Tuning a minibinder against a BLUF domain-containing protein

The target is a BLUF domain-containing protein, modelled with this sequence: MLHCLVYASKAARLMENDDLLHLLQESRNWNETHGLTGLLLYVEGHFLANNEGRFMQVLEGTPDEINLIFDKIKTDERHHQVTVLNQQPIAKRHFKTWSMGFNSLKLEEHLNTPGFFNPDDYFKDTPATPTFNVALNFMKTFYDMNRQYDFHGL

The starting minibinder is: MLTIEEKVYEGFKINPNSFSFVLEKEIKEDLTEEEVRELFEEFKKTPYYDWFRKMVRVMVGEEQ

Computed backbone of the complex, before any changes:
Amino acid sequence: MLHCLVYASKAARLMENDDLLHLLQESRNWNETHGLTGLLLYVEGHFLANNEGRFMQVLEGTPDEINLIFDKIKTDERHHQVTVLNQQPIAKRHFKTWSMGFNSLKLEEHLNTPGFFNPDDYFKDTPATPTFNVALNFMKTFYDMNRQYDFHGL
Amino acid sequence: MLTIEEKVYEGFKINPNSFSFVLEKEIKEDLTEEEVRELFEEFKKTPYYDWFRKMVRVMVGEEQ
């Protein structure tokens, strides 16, 4: 039996490049060992006159492993206001492995890091259609809102 | 200052075609403002609206 959990959260502080790489390595090691697949996205933007970070993640795995990782996620000091967006059984995985994406001025240093994806490349050809992967499509919108508009002044 | 719903609408209209799977219909490329608004009203009636609204709230830092 497989389960899917999607959440978004506010970073407790702006994540520096080394912090993001550490988070990627730490999370990928755990998730691969525990049969968790999915995507984690980190974005920065100017929200309410502040430069702030946001996370969104989709996780796939067994109910027990999802519950275990989410207990860790809820108490992780790197973010707060963890908001579950959706949680449901799934028939099969949509993601082959677990990966993390973020933009960085040091992208060249990340190109060969296991589990890293460049969101600009990943989402530029994401189809508007219908694998019924709502989480992936909403994650693309989450990214696009940050890239196209500054919402702090709206 | 925009309301949360207005900010959700701004997110929706970036690419209404990415919502074709939620709305279970094909969405043409050259939409008028009225057509985008009509699609958004349909989207608000789906169970995915609450999911998307929560996501936008986290992104923009608004209360409900």

None of these binders has been made or tested, so every structure and binding outcome here is a computed prediction.

Round 1 changes the binder's valine 56 to alanine in helix 4, where the valine rests against the target's Met145. Predicted binding is greatly weakened relative to the starting design, which remains the current lead. The variant cannot be placed reliably on the target. Alanine is probably too short to fill the space beside the methionine.

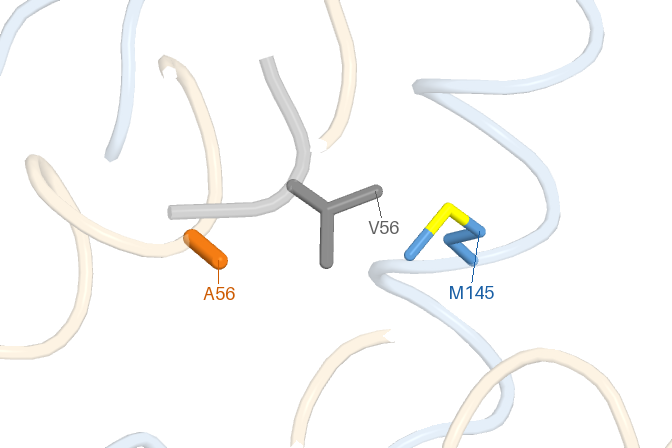
Valine 56 to alanine near target Met145, with the old side chain gray, the new one orange and target residues blue. Throughout, dashed lines are the polar contacts of just the one model drawn; a bond that most other predictions lack is treated as absent in the text.

Round 2 changes phenylalanine 52 to glutamine, also in helix 4. The ring lies against target Phe138 and Thr141. The predicted effect on binding is strongly negative. Gln52 only grazes those residues, and binder Met55 loses contact with target Phe138. A polar amide seems a poor replacement for a broad, greasy ring here.

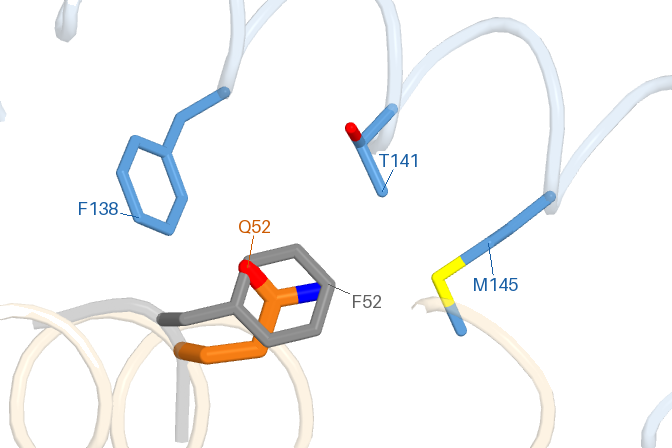
Phenylalanine 52 to glutamine, with target Phe138, Thr141 and Met145.

Round 3 pairs phenylalanine 43 to arginine in helix 3 with tyrosine 48 to aspartate in helix 4. Both rings touch target Phe138, and the tyrosine also meets Val134. The pair is a large loss for predicted binding, and no dependable bound arrangement emerges. Burying charges against a hydrophobic patch is probably costly, though the two substitutions cannot be judged separately.

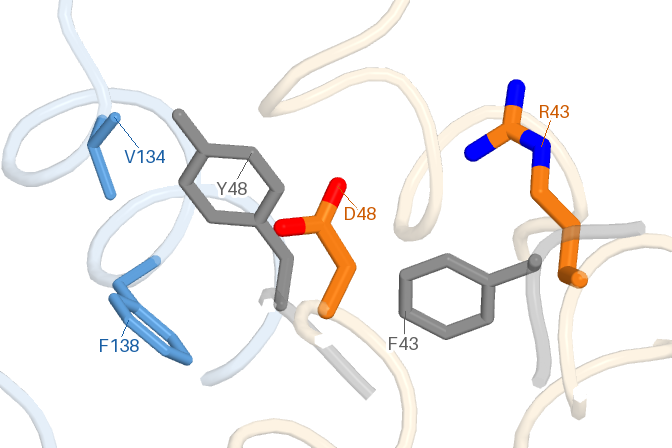
Phenylalanine 43 to arginine and tyrosine 48 to aspartate, with target Val134 and Phe138.

Round 4 changes tyrosine 48 to valine and phenylalanine 52 to leucine, replacing rings that together cover target Val134, Phe138 and Thr141. The way I see it, this is a large predicted loss for binding. Val48 keeps only target Phe138, Leu52 hardly reaches the surface, and binder Phe43 and Trp51 shed contacts too. Being hydrophobic is apparently not enough without the right size and shape.

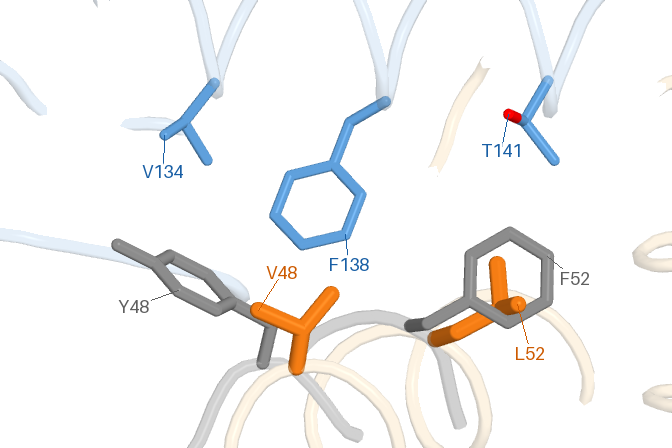
Tyrosine 48 to valine and phenylalanine 52 to leucine, with target Val134, Phe138 and Thr141.

Round 5 changes serine 18 to asparagine and phenylalanine 21 to glutamine in helix 2. The serine skims target Ala128, Asn137 and Thr141, while the phenylalanine leans on Val134. Predicted binding improves relative to the current lead, and both substitutions are carried forward. Asn18 touches target Lys140 and hydrogen bonds to Thr141. Gln21 meets target Phe132 and hydrogen bonds to Asn137 and the backbone of Asn133. Amides can both donate and accept hydrogen bonds, which likely suits this more polar stretch, although neither substitution can take the credit alone.

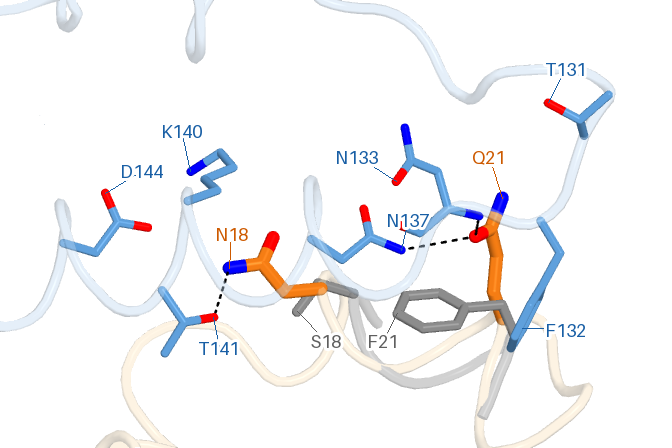
Serine 18 to asparagine and phenylalanine 21 to glutamine, with target Phe132, Asn133, Asn137, Lys140 and Thr141.

Round 6 changes phenylalanine 52 to serine, opposite target Phe138 and Thr141. The modelled effect on binding is negative. Ser52 just brushes target Phe138, and binder Phe43 loses its contact with that ring. The small hydroxyl side chain presumably leaves a gap.

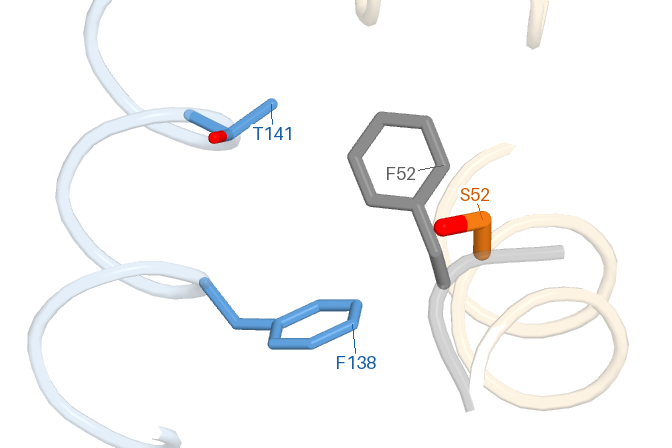
Phenylalanine 52 to serine, with target Phe138 and Thr141.

Round 7 combines asparagine 15 to glutamine with phenylalanine 43 to tyrosine. The asparagine sits in a loop, lightly touching target Lys140 and Asp144, and the phenylalanine contacts Phe138. The combination is a loss for predicted binding. Gln15 settles against target Asp144 and binder Asn18 gains hydrogen bonds, but Tyr43 scarcely meets target Phe138 and binder Phe19 lets go of it. The new polar contacts seem not to repay the lost packing.

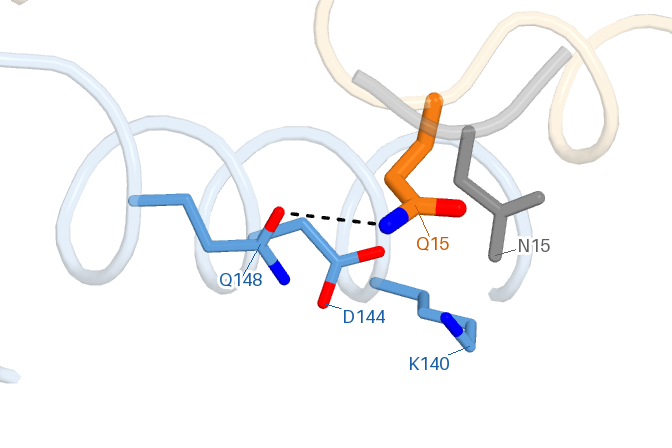
Asparagine 15 to glutamine, with target Lys140, Asp144 and Gln148.

Round 8 tries phenylalanine 43 to tyrosine alone, beside target Phe138. As I read it, this is a predicted loss for binding. Again the tyrosine makes only faint contact, and binder Phe19 parts from target Phe138. The extra hydroxyl probably disturbs this cluster of rings, which could also account for the previous round.

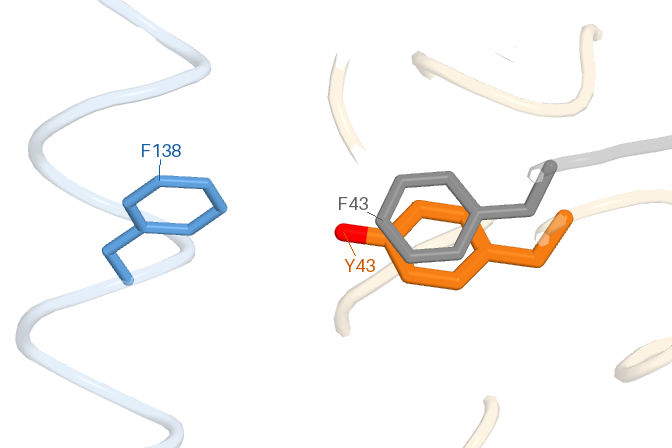
Phenylalanine 43 to tyrosine, with target Phe138.

Round 9 changes valine 22 to isoleucine in helix 2, where the valine touches target Val134. Predicted binding is essentially unchanged, and the current lead keeps its valine. Ile22 additionally reaches target Phe132 and Phe138, while binder Gln21 moves a hydrogen bond from the target backbone at Asn133 to Thr129. There appears to be room for the extra carbon, but little reward.

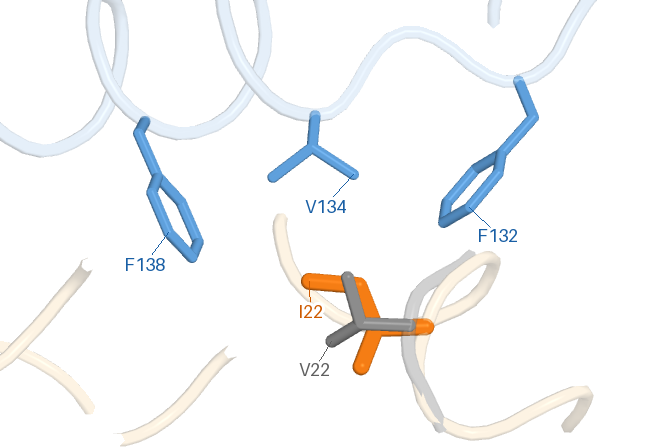
Valine 22 to isoleucine, with target Phe132, Val134 and Phe138.

Round 10 changes valine 56 to methionine and, in the binder's tail, glutamate 63 to aspartate. The valine contacts target Met145, and the glutamate hydrogen bonds to target Gln81. The expected effect on binding is negative. Met56 keeps target Met145 and adds Phe151, but Asp63 finds no lasting partner. Aspartate may be too short for the hydrogen bond, or methionine may crowd its neighbours.

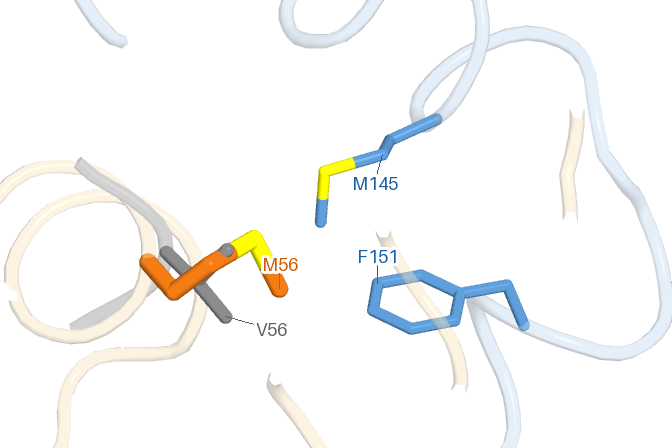
Valine 56 to methionine, with target Met145 and Phe151.

Round 11 changes tyrosine 48 to arginine and phenylalanine 52 to methionine. In the current lead, the tyrosine spans target Phe132, Val134 and Phe138, and the phenylalanine meets Phe138 and Thr141. The pair is a large loss for computed binding. Of those target residues, Arg48 retains only Phe138 and Met52 only Thr141. Flexible chains probably cover this patch less well than flat rings.

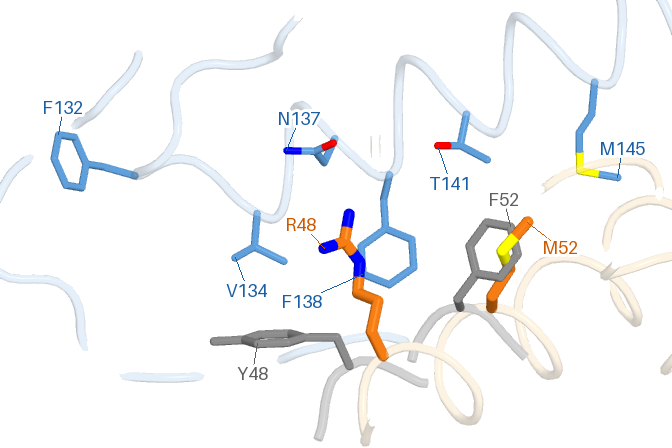
Tyrosine 48 to arginine and phenylalanine 52 to methionine, with target Phe132, Val134, Phe138 and Thr141.

Round 12 changes tyrosine 48 to arginine and phenylalanine 52 to isoleucine, over the same target patch. The way I see it, this is a large predicted loss. The model settles on no trustworthy placement, so there are no new contacts to read. A branched side chain at 52 apparently cannot make up for the missing rings either.

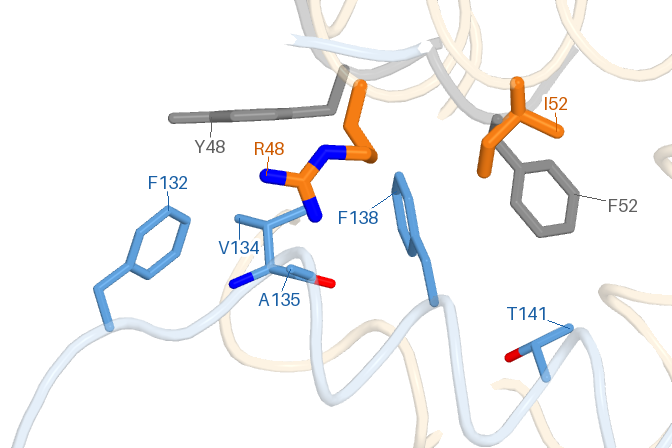
Tyrosine 48 to arginine and phenylalanine 52 to isoleucine, laid onto the current lead's pose, with target Phe132, Val134, Phe138 and Thr141.

Round 13 changes isoleucine 14 to phenylalanine in helix 1, where the isoleucine sits against target Asp144, Met145 and Gln148. Predicted binding weakens relative to the current lead. Phe14 keeps the same partners, but binder Met55 loses target Thr141 and binder Val56 loses target Met145. The bulkier ring may nudge helix 4 out of position.

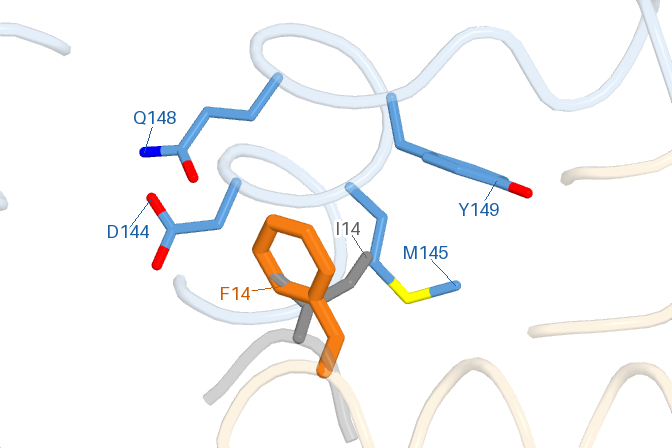
Isoleucine 14 to phenylalanine, with target Asp144, Met145, Gln148 and Tyr149.

Round 14 changes tryptophan 51 to arginine and valine 58 to tyrosine in helix 4. The tryptophan bridges the target's strands (Val6, Leu85, Asn86) and helix (Val134, Ala135, Phe138). The valine touches target Ala8, Ser9 and Thr83, and its backbone hydrogen bonds to Arg54. The predicted effect on binding is strongly negative, with no reliable complex to inspect. Arginine likely fits the largely hydrophobic groove poorly, and tyrosine may be too big, but their contributions cannot be separated.

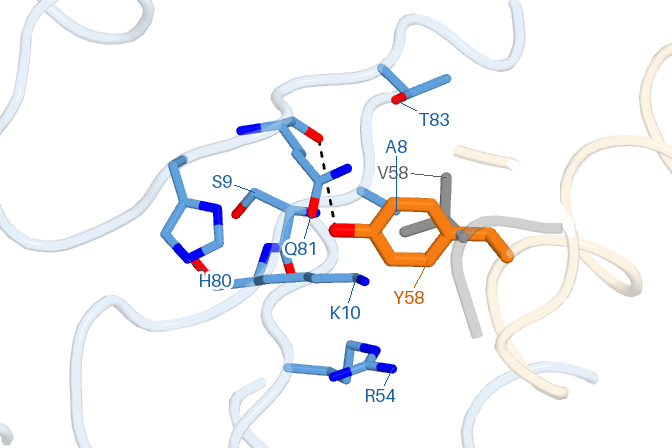
Valine 58 to tyrosine, with target Ala8, Ser9, Arg54 and Thr83.

Round 15 changes isoleucine 14 to threonine and asparagine 18 to lysine. The isoleucine contacts target Asp144, Met145 and Gln148, and the asparagine engages Lys140 and Thr141. Together they are a large loss for predicted binding. Thr14 makes no consistent contact. Lys18 hydrogen bonds to target Thr141 and, through its own backbone, Asn137, but binder Gln21 loses its bonds to target Asn133 and Asn137. Both lost packing and a rearranged polar network may contribute.

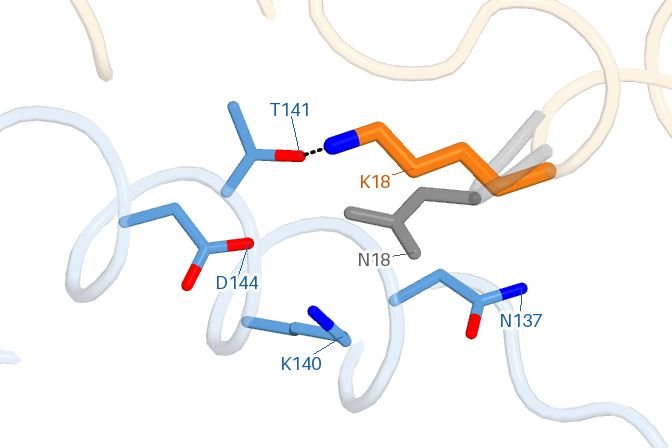
Asparagine 18 to lysine, with target Asn137, Lys140, Thr141 and Asp144.

Round 16 changes valine 60 to phenylalanine near the end of helix 4, where the valine touches only target Phe151. To my eye, this is a predicted gain for binding, and it joins the current lead. Phe60 nestles among target Phe142, Met145, Asn146, Phe151 and His152. Binder Met1, Leu2 and Lys7 also gain contacts with the target's tail, although binder Val58 gives up its hydrogen bond to target Arg54. The ring probably fills a hollow that valine leaves open.

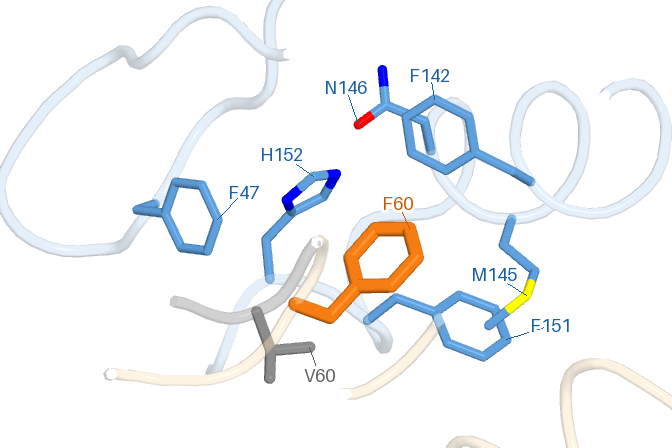
Valine 60 to phenylalanine, with target Phe142, Met145, Asn146, Phe151 and His152.

Round 17 changes glycine 11 to serine in helix 1, where the glycine lies just within reach of target Thr141, Met145 and Phe151. Predicted binding is greatly weakened relative to the current lead. Ser11 presses on target Met145, but the new contacts of binder Met1, Leu2 and Lys7 disappear. Even a small side chain may act as a wedge here.

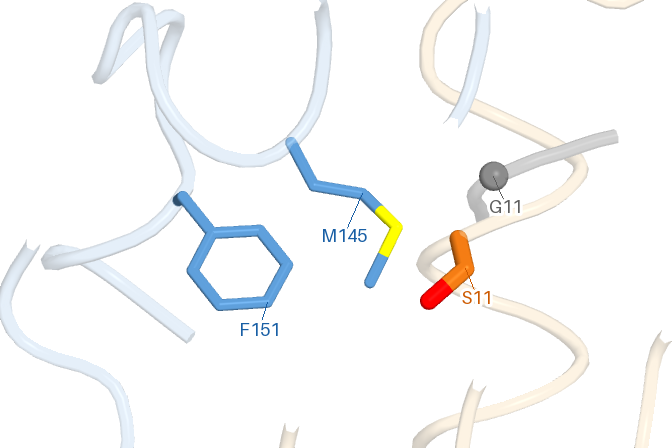
Glycine 11 to serine, with target Met145 and Phe151.

The best design overall comes from round 16 and is predicted to bind far better than the start. It carries serine 18 to asparagine, phenylalanine 21 to glutamine and valine 60 to phenylalanine.

Its sequence is: MLTIEEKVYEGFKINPNNFSQVLEKEIKEDLTEEEVRELFEEFKKTPYYDWFRKMVRVMFGEEQ

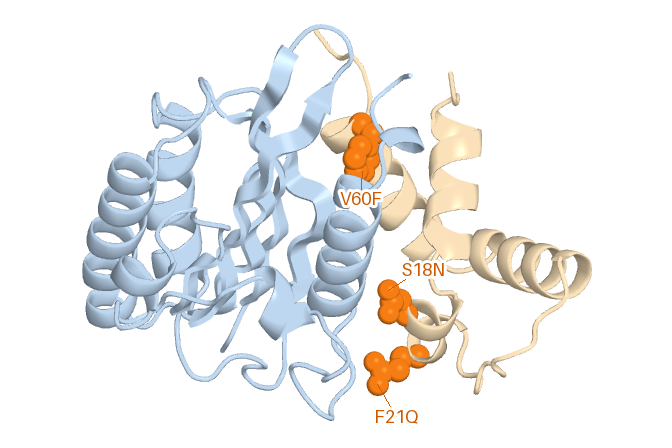
The whole final complex, with the target pale blue, the binder pale orange and side chains that differ from the start as orange spheres.

The predictions favor a binder that surrounds target Phe138 with aromatic rings, supplied here by Phe19, Phe43, Tyr48, Trp51 and Phe52. Helix 4 continues that hydrophobic face with Met55, Val56, Val58 and Met59, and does better with a phenylalanine at 60 reaching toward target Phe142 and Phe151. On helix 2, the favored pairing is amides at 18 and 21, which hydrogen bond to target Thr141 and Asn137. Helix 1 fares best with glycine at 11 and isoleucine at 14, while position 22 in helix 2 accepts valine or isoleucine.

The predictions argue against trading the central rings for smaller, polar or charged side chains, adding a hydroxyl at 43, trimming 56 to alanine, or adding bulk at 11 or 14. They also suggest judging each new contact by what happens to the rest of the interface, since a local gain often comes with a loss elsewhere.